The starting design is a 65-residue minibinder that rests a helix, several strands and their loops against its target, a DNA-binding MarR family transcriptional regulator from Eubacteriales.

Target sequence: MRQEEECCLACFVKIDKVYQKLCSQSVSEYGFTPNEIVVMMFLANSEGLKSASEIAQYRNISKGLIARSVDSLSEKGYLTADRDKNDRRLVRLQLTKKSEEIVERIRRCRKEFVEELHREIPEEDLKILHRTASIMNQNVESFLNKSSVKTDDLTG

Starting binder sequence: EKPGRILMKKRRDGFTYILTMDNELFVYKKGSDKPRIFKLTKAQAQLVIKTFEFLDFLFGGIDDR

Computed backbone of the complex, before any changes:
């Protein structure tokens, strides 16, 4: 019983590793590093203009490694980097049209991978799993809230 | 009461979750404009990010419909 519960965590880690490998392979002829793919996909999925510091914090990757990937992608024409007129320390990143094919291939790769993961699972079971996982996520967040300052009543 | 620079925004099951660059989590219930606000450690904020990415990965097609 305990071993079966621990196997679920190992399964999640394996799924993520396989997904990242497949997506990298889907654009392998372009020669992107893993961090370059991380940068492109973050910008593709983000609303508005984003900076290297936001990518670094979101992905928990050093700013230096992100900066190198940004420089490389900019040199190759996949993104632009412009300093904010009001805050010179802020560099705003934006994907170019050259990135659209790469983003589309990676999104298609994700869709196909998710479909394969769902193979032979009845739709009703997926709905139950989704509901159960969502409830567990809410319960976990409640424990995290107890370890931090609650601010529900921040209204003046 | 309004979130600062947004790091992550997710909508699930009648809730909207906004994580800021300052590791504050804003949770809005559907139909309410008054959020619950939680100050997170860096580790807690990373856990929140990974949890939502995992849910999107496994069940994103269900929520996107």
């Amino acid at each position: 019983m305990r071993q079966e519960e621990e196997c679920c965590l190992a399964c999640f880690v394996k799924i993520d590793k396989v997904y990242q490998k497949l997506c990298s392979q889907s654009v392998s002829e372009y020669g992107f590093t893993p961090n370059e793919i991380v940068v492109m996909m973050f910008l593709a999925n983000s609303e508005g203009l984003k900076s290297a510091s936001e990518i670094a914090q979101y992905r928990n990757i050093s700013k230096g490694l992100i900066a190198r990937s940004v420089d490389s992608l900019s040199e190759k024409g996949y993104l632009t980097a412009d300093r904010d007129k009001n805050d010179r320390r802020l560099v705003r990143l934006q994907l170019t049209k050259k990135s659209e094919e790469i983003v589309e291939r990676i999104r298609r790769c994700r869709k196909e991978f998710v479909e394969e993961l769902h193979r032979e699972i009845p739709e009703e079971d997926l709905k139950i799993l989704h509901r159960t996982a969502s409830i567990m996520n809410q319960n976990v967040e409640s424990f995290l809230n107890k370890s931090s300052v609650k601010t529900d009543d921040l209204t003046g | 009461e309004k979130p600062g620079r947004i790091l992550m925004k997710k909508r699930r099951d009648g809730f909207t979750y906004i994580l800021t660059m300052d590791n504050e989590l804003f949770v809005y219930k559907k139909g309410s404009d008054k959020p619950r606000i939680f100050k997170l450690t860096k580790a807690q904020a990373q856990l929140v990010i990974k949890t939502f990415e995992f849910l999107d990965f496994l069940f994103g097609g269900i929520d996107d419909r």

The binder's helix meets target residues including F12, Y19, F113 and L129, while its first strand and nearby loops lie against target E54, Q57 and Y58. All structures and binding effects here are computed, and none has been tested experimentally. Each mutant is made from the best design so far, called the incumbent, and compared with it.

## Mutant 1: R36N

Binder R36, on the fourth strand, has no steady target contact. What does R36N do?

Result: Predicted affinity is about the same, so the starting design stays. N36 grazes target S148 and K150, the binder shifts, and hydrogen bonds to target R110, H130 and S134 disappear at no evident net cost.

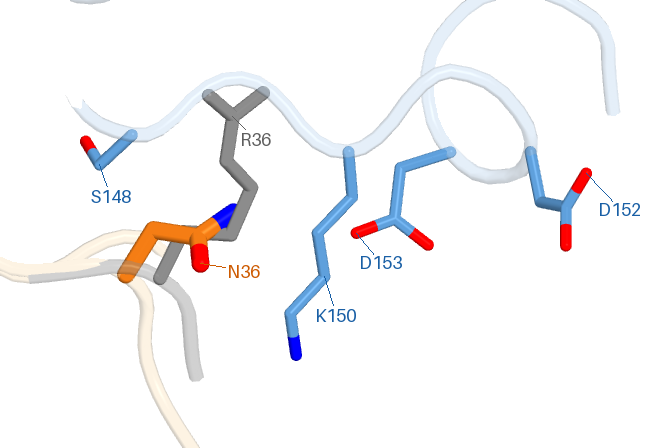
R36N is shown near target S148, K150, D152 and D153, with the old side chain gray, the new one orange and target residues blue. Here and below, any dashes link polar atoms that lie close in one sampled model; a bond that most other predictions lack is treated as absent in the text.

## Mutant 2: M21T+N23H

Binder loop residue M21 lies against target E54 and Q57, and N23, on the third strand, hydrogen-bonds to that same Q57. How does M21T+N23H fare?

Result: The pair is predicted to impair binding and is dropped. The binder cannot be placed reliably, so its new contacts are unknown, and neither edit can be blamed alone.

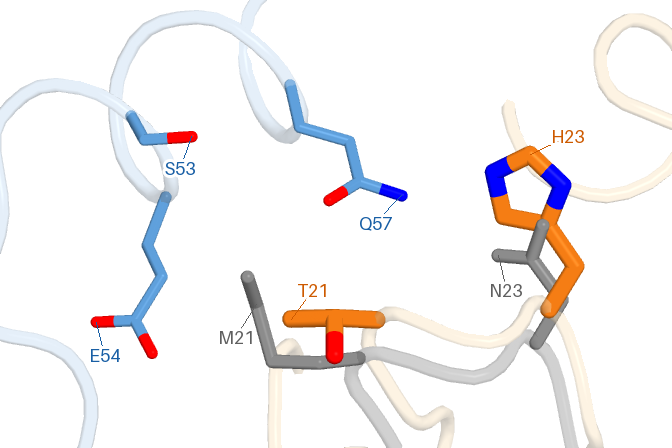
M21T+N23H is shown with target S53, E54 and Q57.

## Mutant 3: I6Y

What follows from I6Y, at a binder loop position whose backbone hydrogen-bonds to target K50?

Result: The modelled interaction holds steady, and I6 stays. Tyrosine keeps the backbone bond and adds a hydrogen bond to target E47, which may be worth little in competition with water.

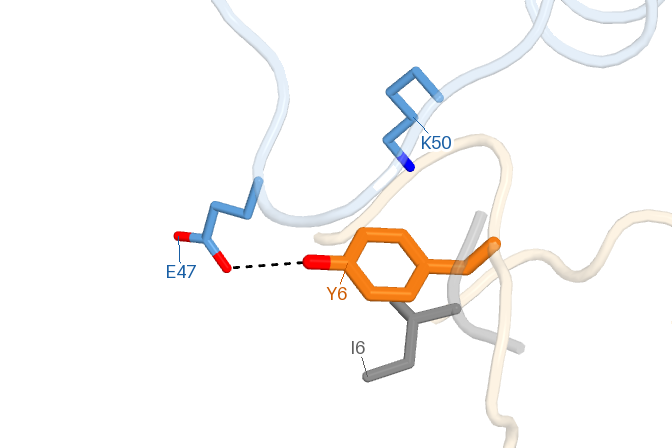
I6Y appears beside target E47 and K50.

## Mutant 4: F57L

F57, on the binder's helix, nestles among target I15, Y19, F113 and L117. What happens with F57L?

Result: The calculation has no clear preference, so the incumbent keeps F57. Leucine touches only target Y19 and F113, but a smaller hydrophobic side chain apparently suffices in this version of the binder.

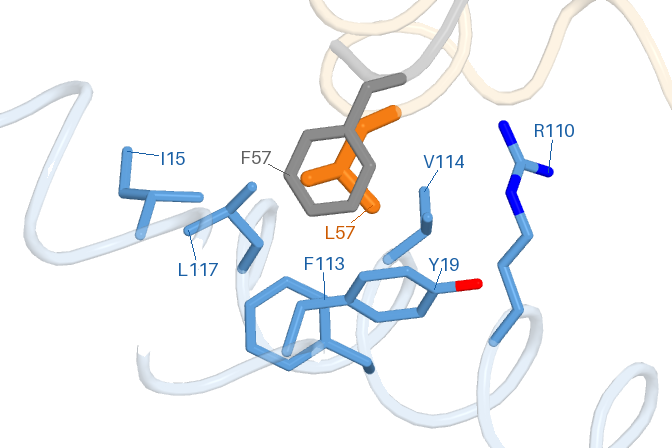
F57L is shown among target I15, Y19, R110, F113, V114 and L117.

## Mutant 5: K34H

Binder K34 sits in a loop without lasting target contact. Does K34H make a difference?

Result: Predicted binding is essentially unchanged, and the edit is left out. Histidine makes no steady contact either, which probably explains the indifference.

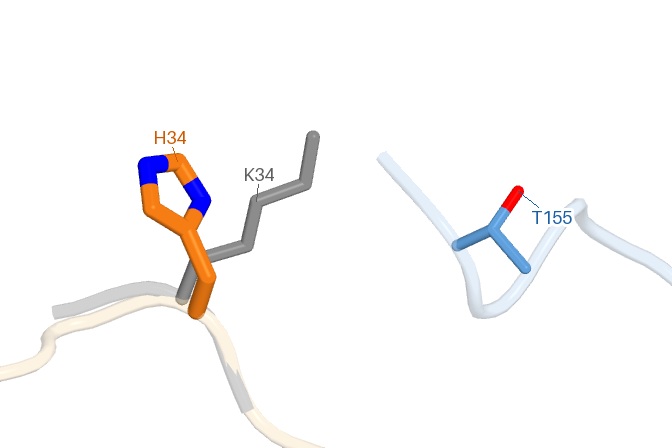
K34H is drawn with target T155.

## Mutant 6: M21A

Besides touching target E54 and Q57, binder M21 hydrogen-bonds to Q57 through its backbone. What is the effect of M21A?

Result: The modelled interaction gets weaker, so methionine stays. Alanine preserves the backbone bond but loses the packing, suggesting that the long side chain contributes in its own right. Even polar residues such as glutamate and glutamine offer methylene groups to lean on.

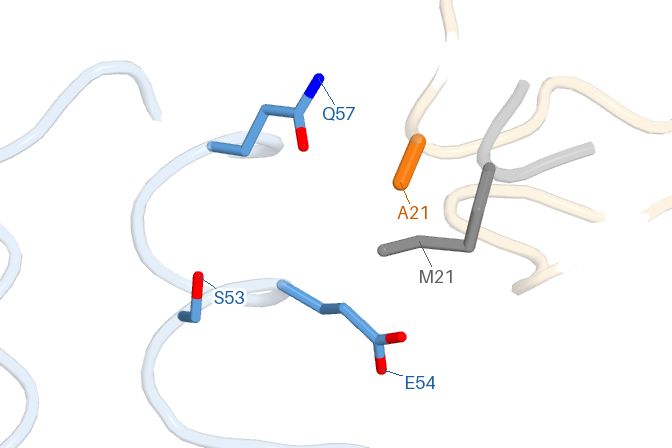
M21A appears with target S53, E54 and Q57.

## Mutant 7: G60A+R65Q

Neither G60 nor R65, in the loop after the binder's helix, touches the target consistently. How does G60A+R65Q compare?

Result: Predicted affinity increases, and both edits enter the incumbent. A60 now meets target V114, while Q65 has no steady partner. The added methyl contact is a plausible cause, but the edits are not tested separately. Elsewhere, hydrogen bonds to target R110 and H130 are lost, and binder E53 comes close to the similarly charged target D16.

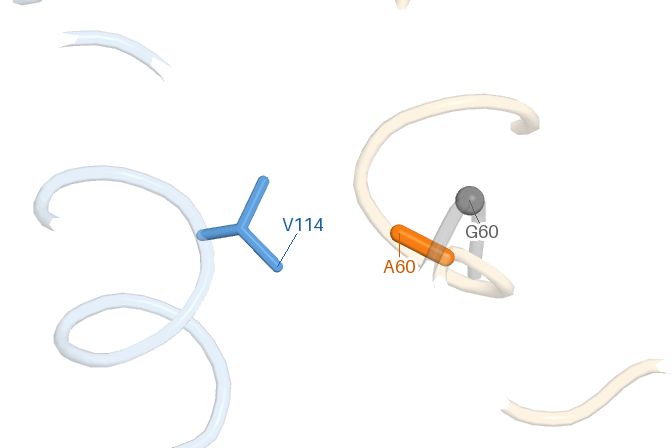
G60A is shown beside target V114.

## Mutant 8: E53F

Binder helix residue E53 lies near target D16, forms a salt bridge with target R59, and both touches and hydrogen-bonds to target Y58. What does E53F bring?

Result: The modelled interface improves, and E53F is carried forward. The ring settles against target D16 and Y19. Removing repulsion between two acids and covering more surface probably outweigh the lost polar bonds.

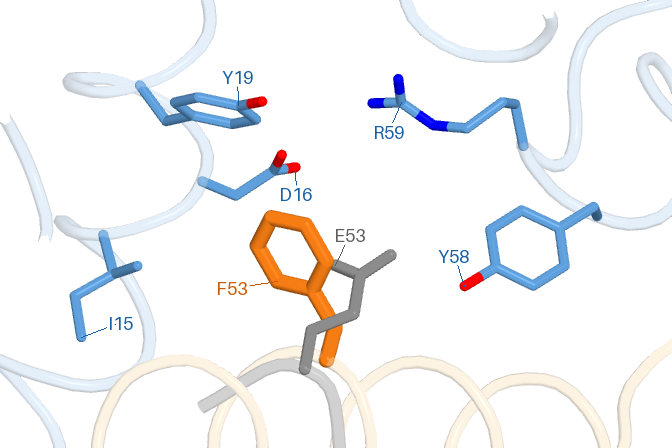
E53F is drawn with target I15, D16, Y19, Y58 and R59.

## Mutant 9: Q46L+F57W

On the binder's helix, Q46 touches target N60 and hydrogen-bonds to the backbone of target Q57, while F57 now contacts target I15, Y19, R110, F113, V114 and L117. What comes of Q46L+F57W?

Result: This mutant is strongly disfavored by the calculation and is set aside. No dependable bound arrangement emerges. Tryptophan may crowd the pocket, and leucine cannot supply glutamine's hydrogen bond, but their shares of the loss are unknown.

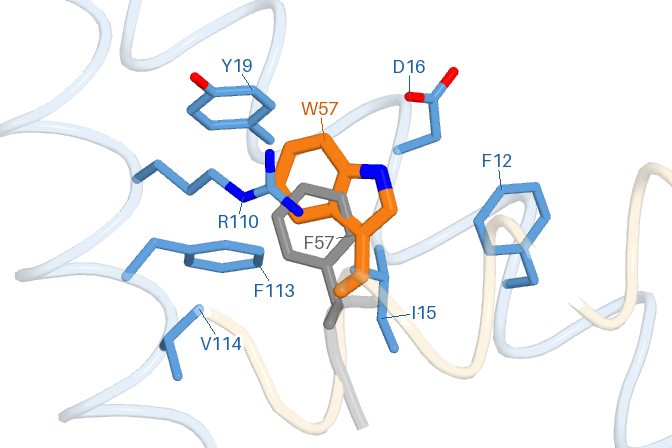
F57W is shown with target F12, I15, D16, Y19, R110, F113 and V114.

## Mutant 10: I49A+F59N

The binder's helix presses I49 against target Y58, and F59 against target L129 and H130. Where does I49A+F59N lead?

Result: Predicted affinity decreases sharply, and the incumbent stands. The binder's position becomes uncertain. Both edits remove hydrophobic bulk, a likely cause that cannot be assigned to either one.

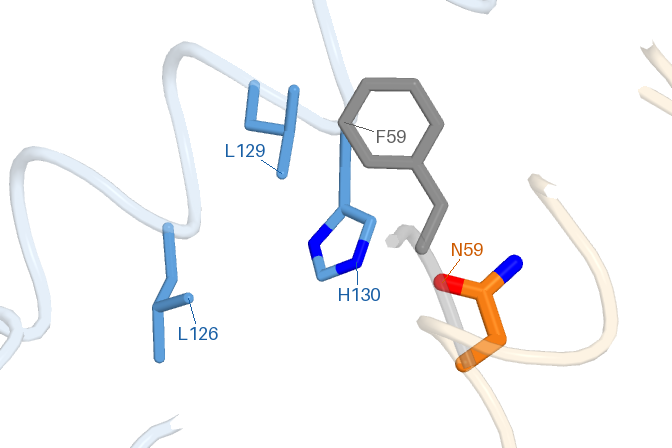
F59N appears with target L126, L129 and H130.

## Mutant 11: F57L in a new background

Binder F57 now reaches target R110 and V114 as well as its original partners, and its backbone bonds to target H118. How does F57L fare with E53F+G60A+R65Q in place?

Result: The modelled interaction gets much weaker, so F57 is retained. Leucine keeps the backbone bond but rests only on target R110 and F113, and the binder's strands lose packing with target E141 and L144. Since this edit is neutral in the starting design, the intervening edits seem to have made the fit more dependent on the ring.

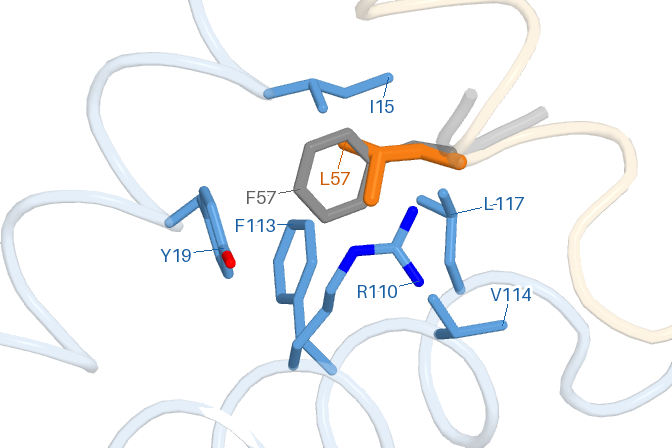
F57L is drawn among target I15, Y19, R110, F113, V114 and L117.

## Mutant 12: M21S

In the incumbent, binder M21 spans target S53, E54 and Q57. What does M21S change?

Result: The edit is predicted to impair binding severely and is not kept. The model gives no trustworthy placement. As with alanine, the likely problem is a side chain too short to cover this patch.

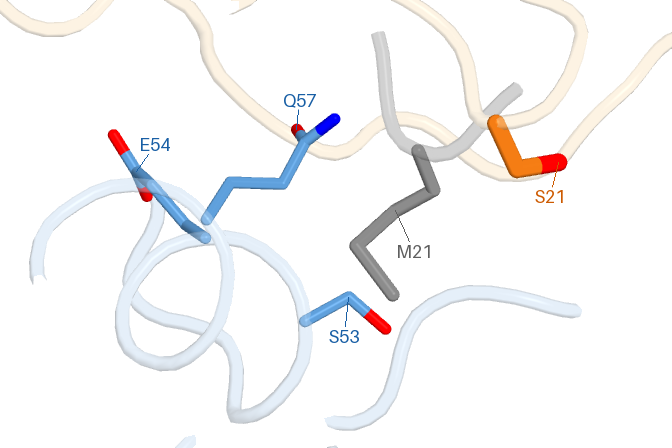
M21S is shown beside target S53, E54 and Q57.

## Mutant 13: A60H

Binder A60, just past the helix, touches target V114. How does the interface respond to A60H?

Result: The modelled interface deteriorates greatly, and alanine stays. Histidine only brushes target V114 and H118, while binder F15 and R36 lose their packing with target E141 and L144. A larger, more polar group probably fits poorly here and disturbs how the binder sits.

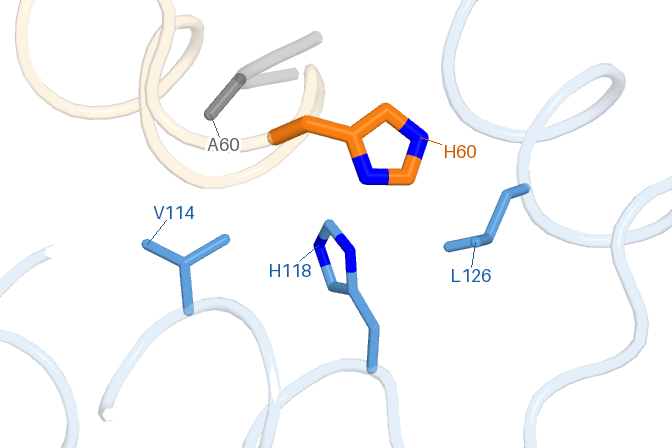
A60H appears with target V114, H118 and L126.

## Mutant 14: D13F

Binder loop residue D13 hydrogen-bonds to target H130 and touches target S134. What happens with D13F?

Result: The edit is predicted to improve binding and joins the incumbent. F13 lies along target H130, A133, S134 and N137, and binder R12 and Y17 gain hydrogen bonds to target H130 and N137, respectively. The broad ring likely covers this helix face better than a short acid can.

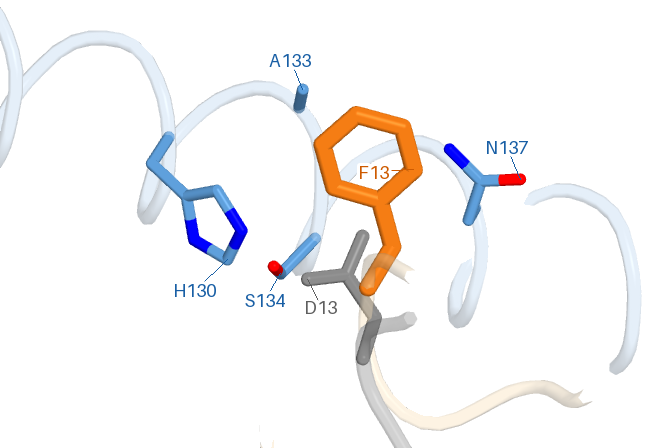
D13F is shown against target H130, A133, S134 and N137.

## Mutant 15: F57Y+F59Y

Binder F57 occupies the pocket around target Y19 and F113, and binder F59 leans on target L129 and H130. What is the effect of F57Y+F59Y, which adds a hydroxyl to each ring?

Result: Predicted affinity decreases steeply, so both phenylalanines remain. Y57 keeps most contacts but loses target R110. Y59 trades target L129 for L126 and hydrogen-bonds to the backbone of target H130, while binder F53 loses target Y19. Placing hydroxyls in hydrophobic surroundings may be costly, though either edit could be responsible.

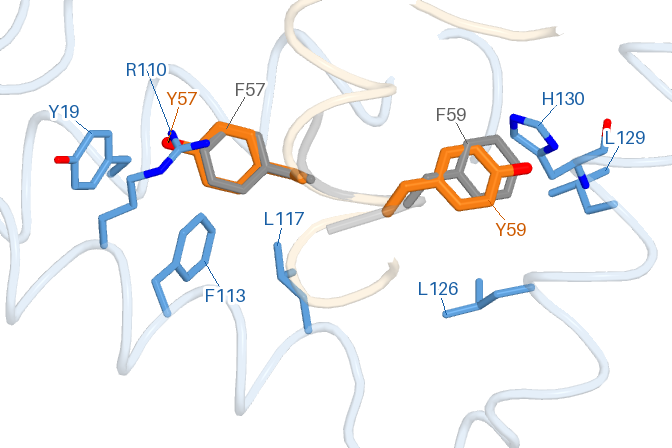
F57Y+F59Y is drawn with target Y19, R110, F113, L117, L126, L129 and H130.

## Mutant 16: Q46F

Binder Q46 still touches target N60 and bonds to the backbone of target Q57. How does Q46F compare?

Result: It is disfavored by the calculation, and glutamine stays. The ring maintains contact with target N60 but cannot form the hydrogen bond. That loss probably matters more than gains elsewhere, including a salt bridge from binder K50 to target D16.

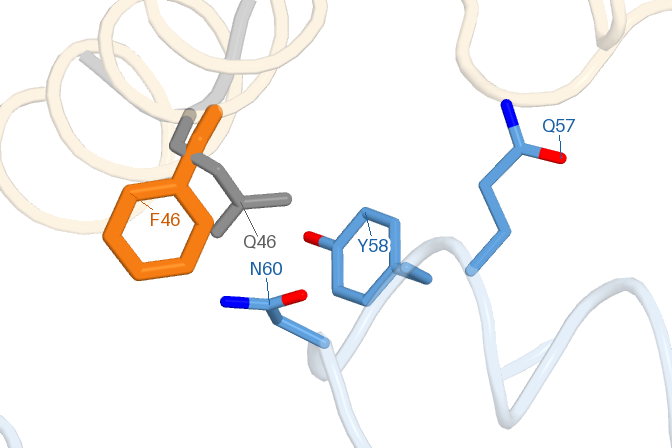
Q46F appears beside target Q57, Y58 and N60.

## Mutant 17: R36T

Binder R36 now rests on target E141 and L144, with a salt bridge to the former and a hydrogen bond to target N145. What does R36T do?

Result: The modelled interaction is about as strong as before, and the incumbent is unchanged. Threonine makes just a hydrogen bond to target E141, so arginine's more extensive contacts seem to add little.

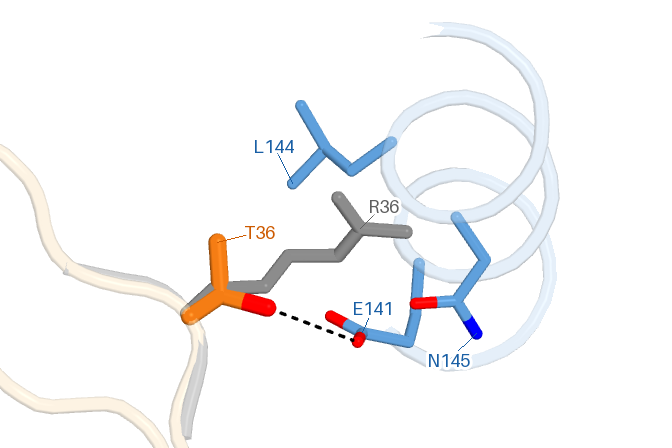
R36T is shown with target E141, L144 and N145.

## What does this target want from a binder?

The best design overall is mutant 14, which carries D13F+E53F+G60A+R65Q and is predicted to bind far better than the start.

Final binder sequence: EKPGRILMKKRRFGFTYILTMDNELFVYKKGSDKPRIFKLTKAQAQLVIKTFFFLDFLFAGIDDQ

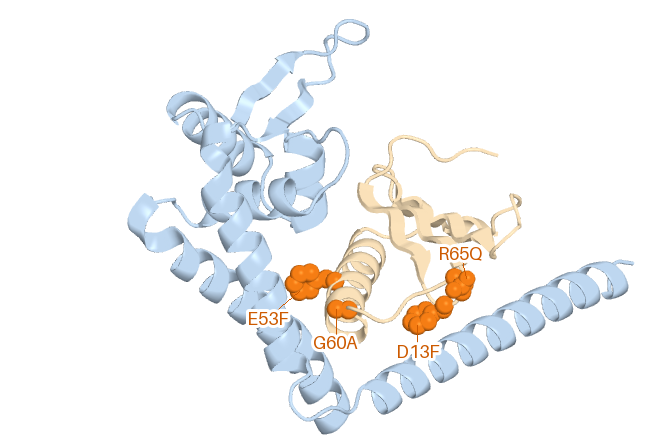
The whole final complex is shown with the target pale blue, the binder pale orange and side chains that differ from the start as orange spheres.

The predictions favor a hydrophobic face on the binder's helix. F57 fills the pocket formed by target I15, Y19, F113, V114 and L117, and F53 is preferred to an acid near target D16. Binder I49 and F59 extend this face to target Y58 and L129, although they are tested only in paired edits. Just beyond the helix, small A60 suits the space beside target V114 far better than histidine.

Around that core, the calculation prefers an aromatic ring at binder position 13, a long nonpolar methionine at 21, and a glutamine at 46 that can hydrogen-bond to the target backbone. Binder positions 6, 34 and 36 tolerate the replacements tried.

The predictions argue against short side chains at binder position 21, bulk at 60 and loss of the polar group at 46. They also disfavor paired edits that strip the helix of hydrophobic bulk or add hydroxyls to its rings at 57 and 59. Leucine at 57 is tolerated in the starting design yet very costly later, so a neutral edit needs rechecking once its neighbors change.